What a nanobody needs to bind a dinitrogenase iron-molybdenum cofactor biosynthesis protein

The surface this nanobody covers is a stretch of beta strand, with neighbouring loops and helices, on a dinitrogenase iron-molybdenum cofactor biosynthesis protein from Spirochaetota. The strand offers backbone hydrogen bonds and a mixture of hydrophobic and acidic side chains. All structures and binding changes here are computed by a model rather than measured.

Target sequence: MKTAIPTNDKISISNVFGRAEYFAIFDESGIVEILDNRENAKLPGGAGINTAQALIKNEVNRIITIDFGPKAKDTIKDRNIEVIMVKEEKTINDLIKQYK

Starting nanobody: QVQLVESGGGSVQAGGSLRLSCAASGTTISNYNMGWFRQAPGKEREGVAALFTSDGSAYYADSVKGRFTVSLDNAKNTVYLQMNSLKPEDTALYYCAAIDASEGKVSLRDGYDYWGQGTQVTVSA

A model of the two together, with the target as the first chain:
Amino acid sequence: MKTAIPTNDKISISNVFGRAEYFAIFDESGIVEILDNRENAKLPGGAGINTAQALIKNEVNRIITIDFGPKAKDTIKDRNIEVIMVKEEKTINDLIKQYK
Amino acid sequence: QVQLVESGGGSVQAGGSLRLSCAASGTTISNYNMGWFRQAPGKEREGVAALFTSDGSAYYADSVKGRFTVSLDNAKNTVYLQMNSLKPEDTALYYCAAIDASEGKVSLRDGYDYWGQGTQVTVSA
């Protein structure tokens, strides 16, 4: 299972989804990839759609995020992708320990 | 045509330091994102560090965080792995690897197109 977490600093979860600069992607063994999302983050519009599409392309099965907009939700609605909403800022390592 | 050559390996006592080098030829190293991997006898190869060459940002495996640092010297077409506070469990054959920077990612698992032949690091108790 591949789980993606938006992050701007590779340490903490970002408050935003579509305009996050990076995604940390982890599985049962820990973080396996860091995805550079800065081209999507800079888009004048459609950042949520394009970011969701990038996660689909990278075969992500689960997203852990503080924010997840309706256009991103619509983009993944027919995919087998779980979205876990979290309420508070946490480190990526804490989230990996909780959800791996 | 692209070749990666590791150097700087050797024997050191626990607590010591070594700096590994990965020199690229046949290409400009900044066209790639880079990874460092290691393989101990009888174990699977594992990623230890990864580097986005565009801005020098890096990611490390938990087992080496705070002890290992990756860096880039564009003028020498070389990536380095500074290894401090070495432990016997760091003993392994160390490889560098390159993936086209246009892929927009780095990995501690696989997906790299070019690999070096490795340099041996041995850490005695």

Numbering runs sequentially along each chain, without an antibody scheme. At the start, the nanobody's CDR3 loop pairs its backbone with target V32, I34 and D36, while CDR2 rests against target I31, I34 and D36 and reaches R38. Every mutation is in the nanobody, and each variant is compared with the baseline, the best design so far.

1. What does S57Y/G104W do? In CDR2, S57 grazes target K10 and Y22, and in CDR3, G104 makes a backbone hydrogen bond with target D36. Prediction: The pair is expected to hurt, and the model cannot place the variant with confidence. Two large rings may crowd the interface, but neither can be blamed individually.

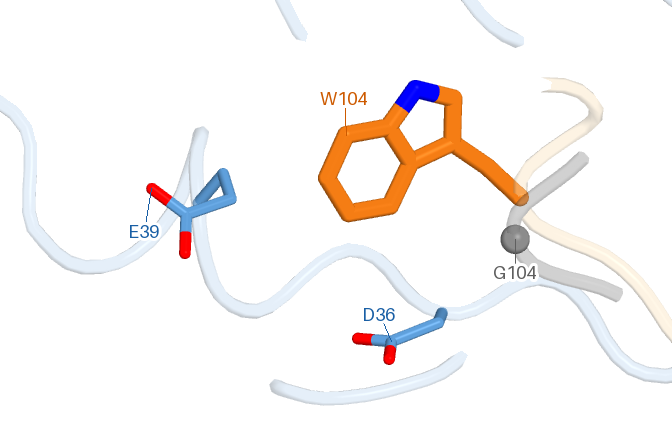
G104W is shown with target D36 and E39; in the close-ups, the old side chain is gray, the new one orange and the target's residues blue. Only one of the repeated predictions is pictured each time, with dashes for its possible hydrogen bonds; the text counts only contacts that most of the models share.

2. How does A58Q fare, at a CDR2 alanine that only brushes target K10? Prediction: Predicted affinity decreases, and no reliable pose emerges. So marginal a contact does not explain the loss.

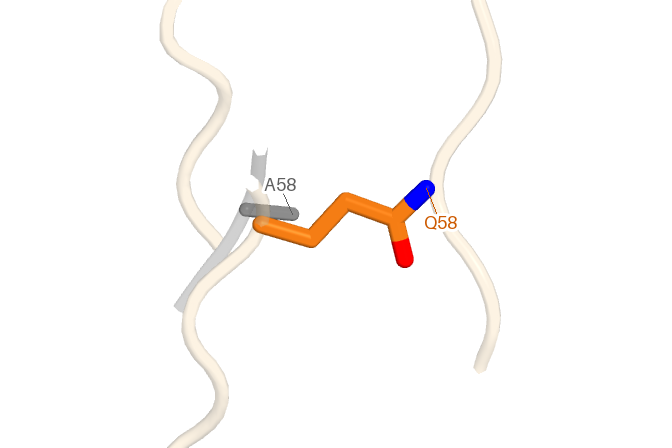
A58Q is shown, with no target residue close enough to be drawn.

3. What follows from K105F? This CDR3 lysine lies against target E33 and L35 and forms a salt bridge with E33. Prediction: The mutation is expected to hurt, leaving the binding mode uncertain. Phenylalanine could suit a leucine neighbour, but it cannot pair with an acid, so the missing charge is a likely cause.

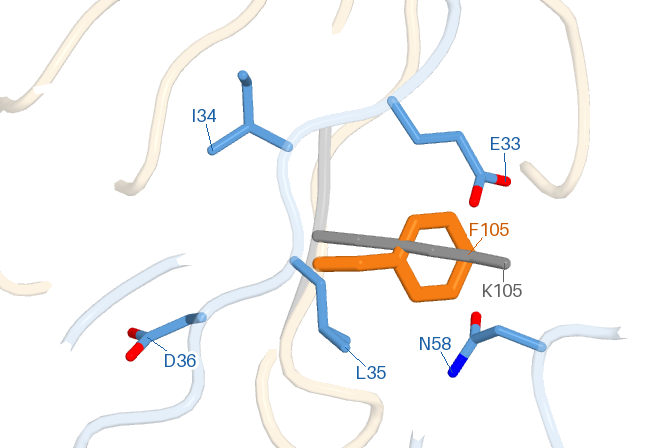
K105F is shown with target E33, I34, L35, D36 and N58.

4. How does F52Y/S107G compare? F52 in CDR2 rests on target I34 and D36, and S107 in CDR3 hydrogen-bonds to the backbone of target V32. Prediction: Predicted affinity decreases, with no dependable model of the complex. The added hydroxyl may fit poorly, or glycine may loosen the loop; the two effects are not separated.

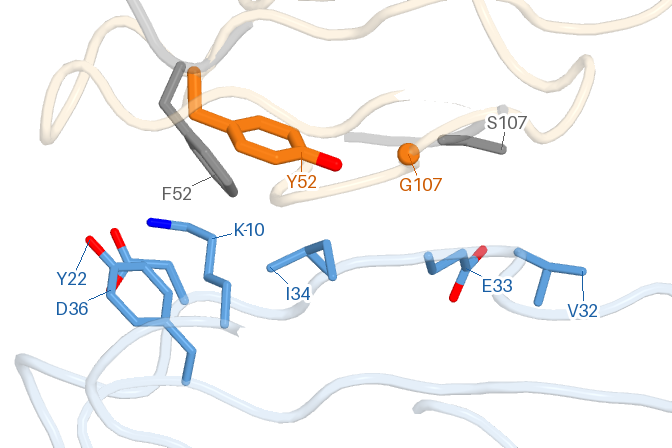
F52Y/S107G is overlaid on the baseline's pose, with target K10, Y22, V32, E33, I34 and D36.

5. What happens with D55M, where the CDR2 aspartate forms a salt bridge with target R38? Prediction: This change is expected to hurt, and the nanobody has no well-defined placement. Methionine is neutral, so it probably leaves R38 without a suitable partner.

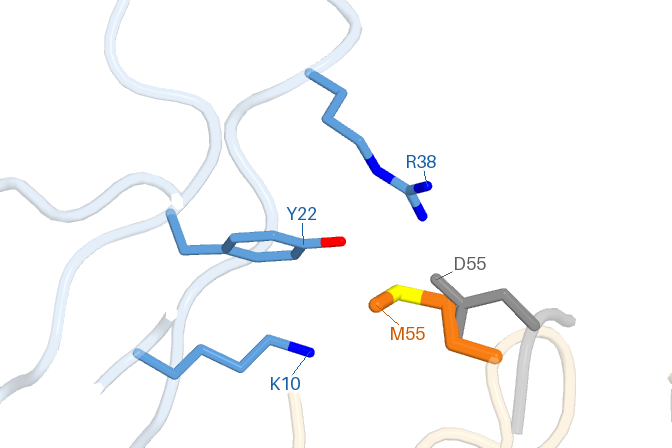
D55M is shown with target K10, Y22 and R38.

6. What about K105Q/V106I? K105 pairs with target E33 and touches L35, while its CDR3 neighbour V106 both contacts target I34 and bonds to its backbone. Prediction: Predicted affinity decreases, and the pose is unresolved. Like K105F, this variant removes the charge facing E33, a plausible shared cause, although V106I is not tested alone.

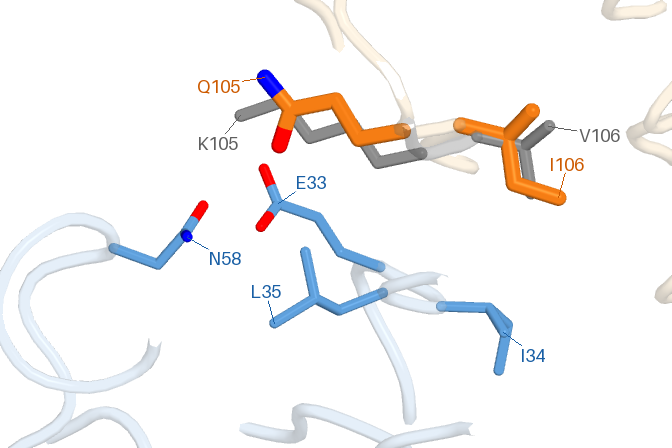
K105Q/V106I is overlaid on the baseline's pose, with target E33, I34, L35 and N58.

7. Does S57V matter, given how lightly the serine touches target K10 and Y22? Prediction: It is expected to hurt, and the model settles on no trustworthy arrangement. Valine is branched and lacks a hydroxyl. Together with the variant containing S57Y, this suggests that a small polar residue suits the spot.

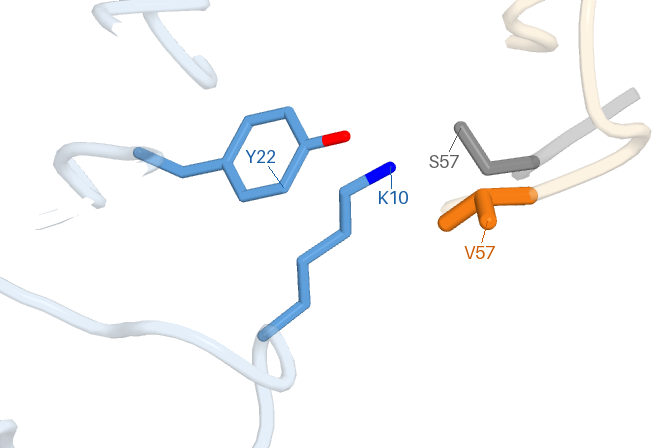
S57V is shown with target K10 and Y22.

8. What comes of S107P, which replaces the serine bonded to the backbone of target V32? Prediction: Predicted affinity increases greatly, and this variant becomes the baseline. Proline only skims target V32 and E33. Nanobody L108 gains contact with target I31 and E33, while nanobody R109 loses its hydrogen bond to S29 and its contact with V32. Proline restricts the backbone, so it may hold CDR3 in a shape that fits the strand.

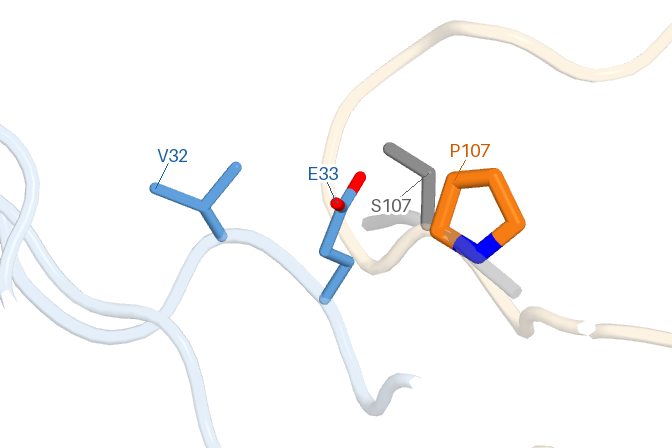
S107P is shown with target V32 and E33.

9. What is the effect of G104R, where glycine meets target D36 through a backbone hydrogen bond? Prediction: The mutation is expected to help and is carried forward. The backbone bond survives, and arginine lies against target E39 and forms a salt bridge with it. That pairing may contribute, but simply replacing a flexible glycine with a polar residue could also account for the gain.

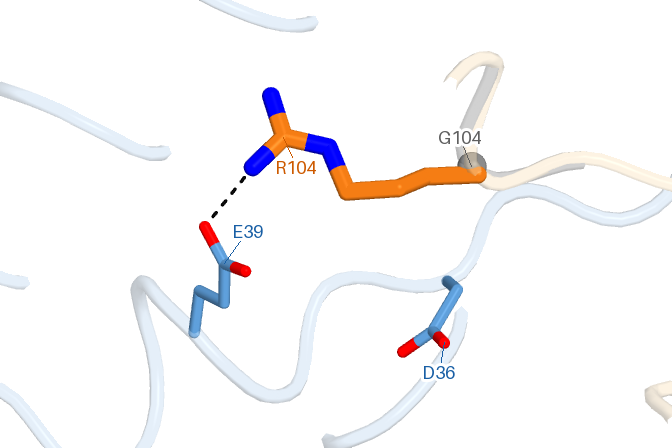
G104R is shown with target D36 and E39.

10. How does F52M fare? In the current baseline, the phenylalanine sits against target K10, Y22, I34 and D36. Prediction: Predicted affinity decreases. Methionine keeps Y22, I34 and D36 but loses K10, even as nanobody D55 gains a hydrogen bond to Y22 and closer contact with R38. A flat, rigid ring probably fills this space better than a flexible chain.

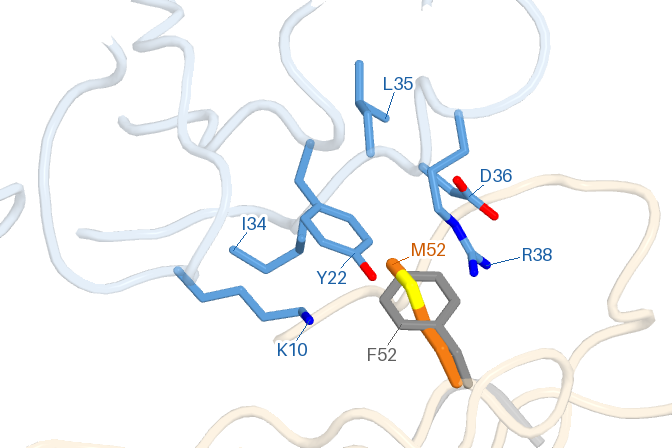
F52M is shown with target K10, Y22, I34, L35, D36 and R38.

11. What does V106I/L108M do? V106 touches target I34 and bonds to its backbone; L108 touches target I31, E33 and I34 and bonds to the backbone of V32. Prediction: Together they are expected to help, and both enter the baseline. The backbone bonds remain, with I106 on I34 and M108 on I31. However, M108 lacks leucine's contacts with E33 and I34, and nanobody F52 loses K10. A better hydrophobic fit is possible, but the contacts do not explain the gain, and neither mutation can claim it alone.

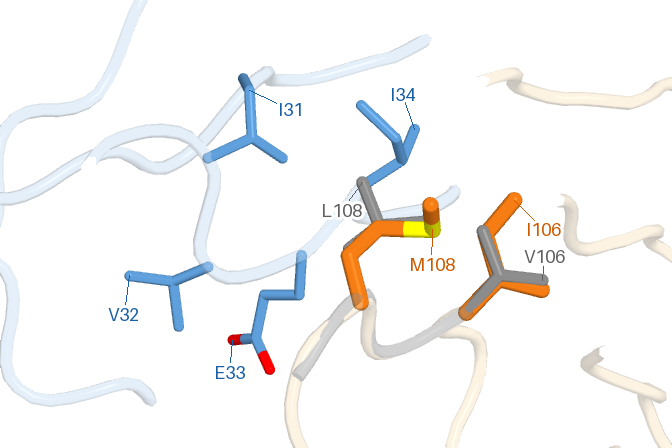
V106I/L108M is shown with target I31, V32, E33 and I34.

12. What follows from R104L/M108G? R104 pairs with target E39 and bonds to the backbone of D36, while M108 covers target I31 and bonds to the backbone of V32. Prediction: Predicted affinity decreases sharply, and no credible pose is found. Leucine puts a nonpolar group near acids, and glycine removes the side chain covering I31 while freeing the backbone. Either or both could be responsible.

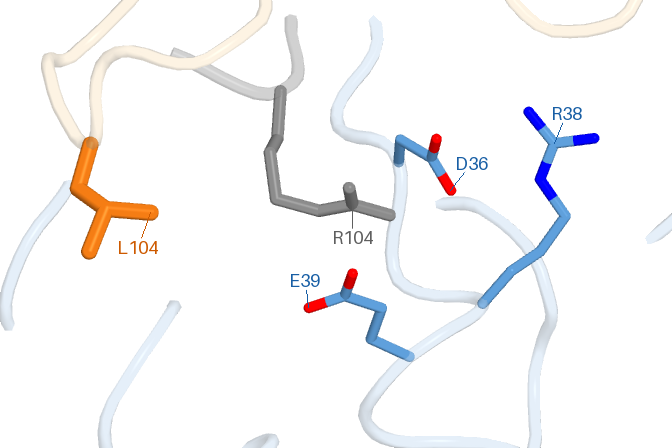
R104L is overlaid on the baseline's pose, with target D36, R38 and E39.

13. What about S54T, at a CDR2 serine just within reach of target R38? Prediction: Predicted affinity is about the same, so the baseline stays. Threonine hydrogen-bonds to R38, and nanobody F52 regains target K10. The new bond may add little because exposed polar groups are already well served by water.

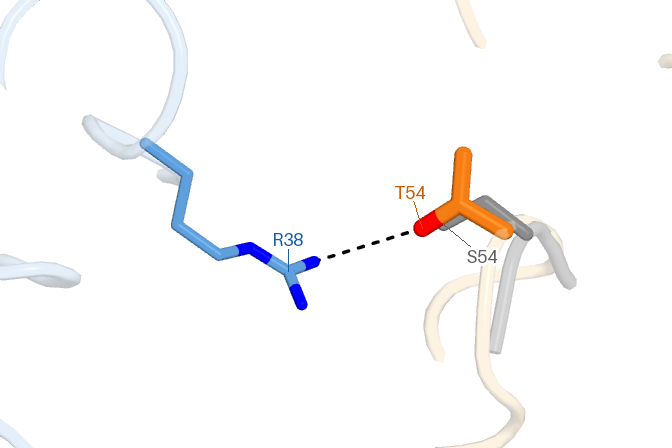
S54T is shown with target R38.

14. How does R104H compare, replacing the arginine that bridges to target E39 and bonds to the backbone of D36? Prediction: Little change in affinity is expected, and R104 is retained. Histidine keeps the backbone bond but loses the contacts with E39. The salt bridge therefore seems dispensable, and the earlier gain may owe more to having a polar side chain in place of glycine.

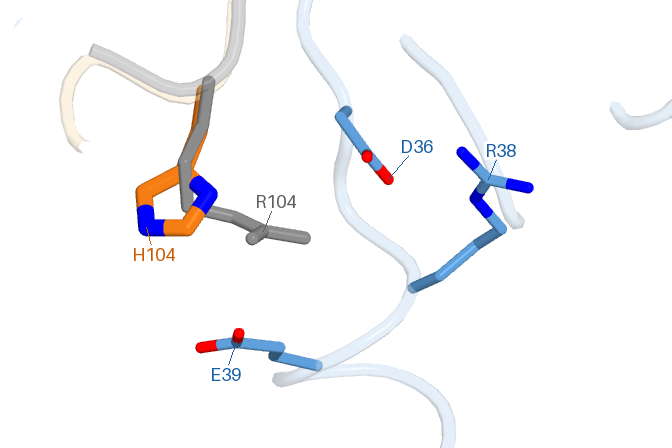
R104H is shown with target D36, R38 and E39.

15. What happens with P107A, where proline makes only glancing contact with target V32 and E33? Prediction: The substitution is expected to hurt. Alanine touches the same residues just as lightly, but nanobody K105 loses its packing against target E33 and a hydrogen bond to N58. This supports the inference that proline works by shaping the loop and positioning its neighbours.

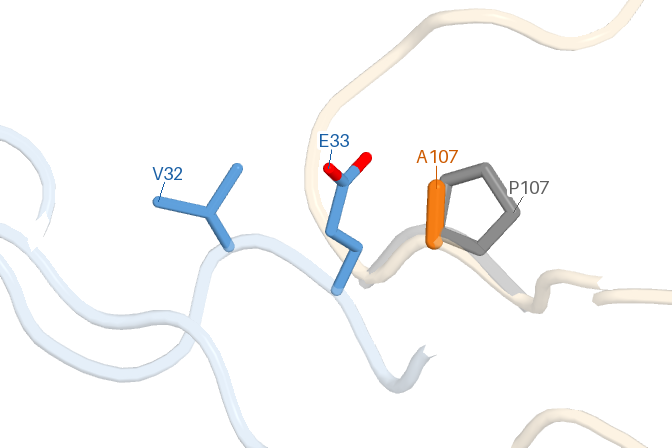
P107A is shown with target V32 and E33.

16. What is the effect of Y59K, at a CDR2 tyrosine lying against target K10, I31 and I34? Prediction: There is a large decrease in predicted affinity, and the model cannot dock the variant convincingly. Lysine probably covers the isoleucines poorly, and its charge may be repelled by K10.

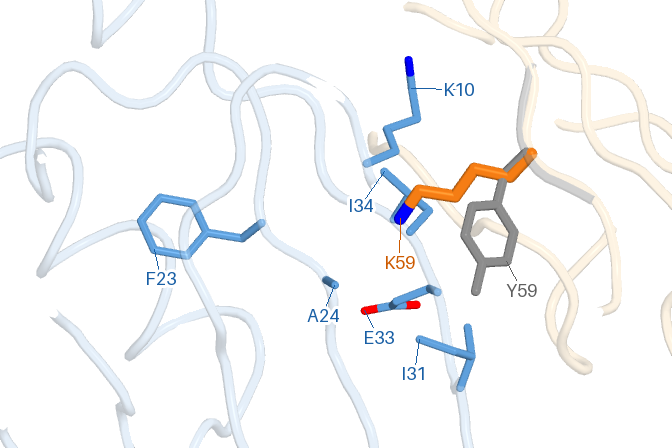
Y59K is overlaid on the baseline's pose, with target K10, F23, A24, I31, E33 and I34.

The best design overall carries G104R/V106I/S107P/L108M, all in CDR3. Its predicted affinity is far higher than the starting nanobody's, and its interface is modelled with confidence.

Final nanobody: QVQLVESGGGSVQAGGSLRLSCAASGTTISNYNMGWFRQAPGKEREGVAALFTSDGSAYYADSVKGRFTVSLDNAKNTVYLQMNSLKPEDTALYYCAAIDASERKIPMRDGYDYWGQGTQVTVSA

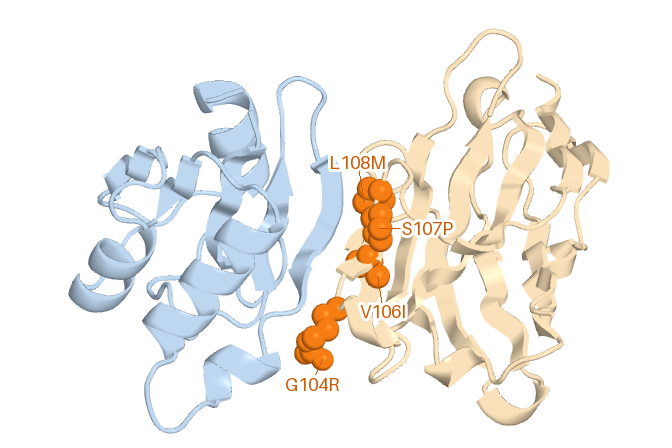
The whole final complex is shown with the target in pale blue, the nanobody in pale orange and the side chains that differ from the start as orange spheres.

What does this target want from a binder? The predictions favor a CDR3 whose positions 104, 106 and 108 pair their backbone with target D36, I34 and V32, with proline at 107 apparently holding the shape. They favor hydrophobic side chains over the target's isoleucines: nanobody I106 on I34, M108 on I31, and the aromatic rings of F52 and Y59 alongside.

Around that core, the predictions favor a positive charge at nanobody 105 for target E33, an acid at 55 for target R38, and a small polar residue at 57, where serine hydrogen-bonds to target K10 and Y22 in the final model. Nanobody R109 pairs with target D27, though it is never varied. Position 104 accepts arginine or histidine, and 54 accepts serine or threonine. The changes to avoid are neutralizing 55 or 105, replacing the rings at 52 or 59 with flexible chains, enlarging 57 or 58, and giving up the proline. Glycine at 107 or 108 also looks unfavorable, although each appears only alongside another mutation.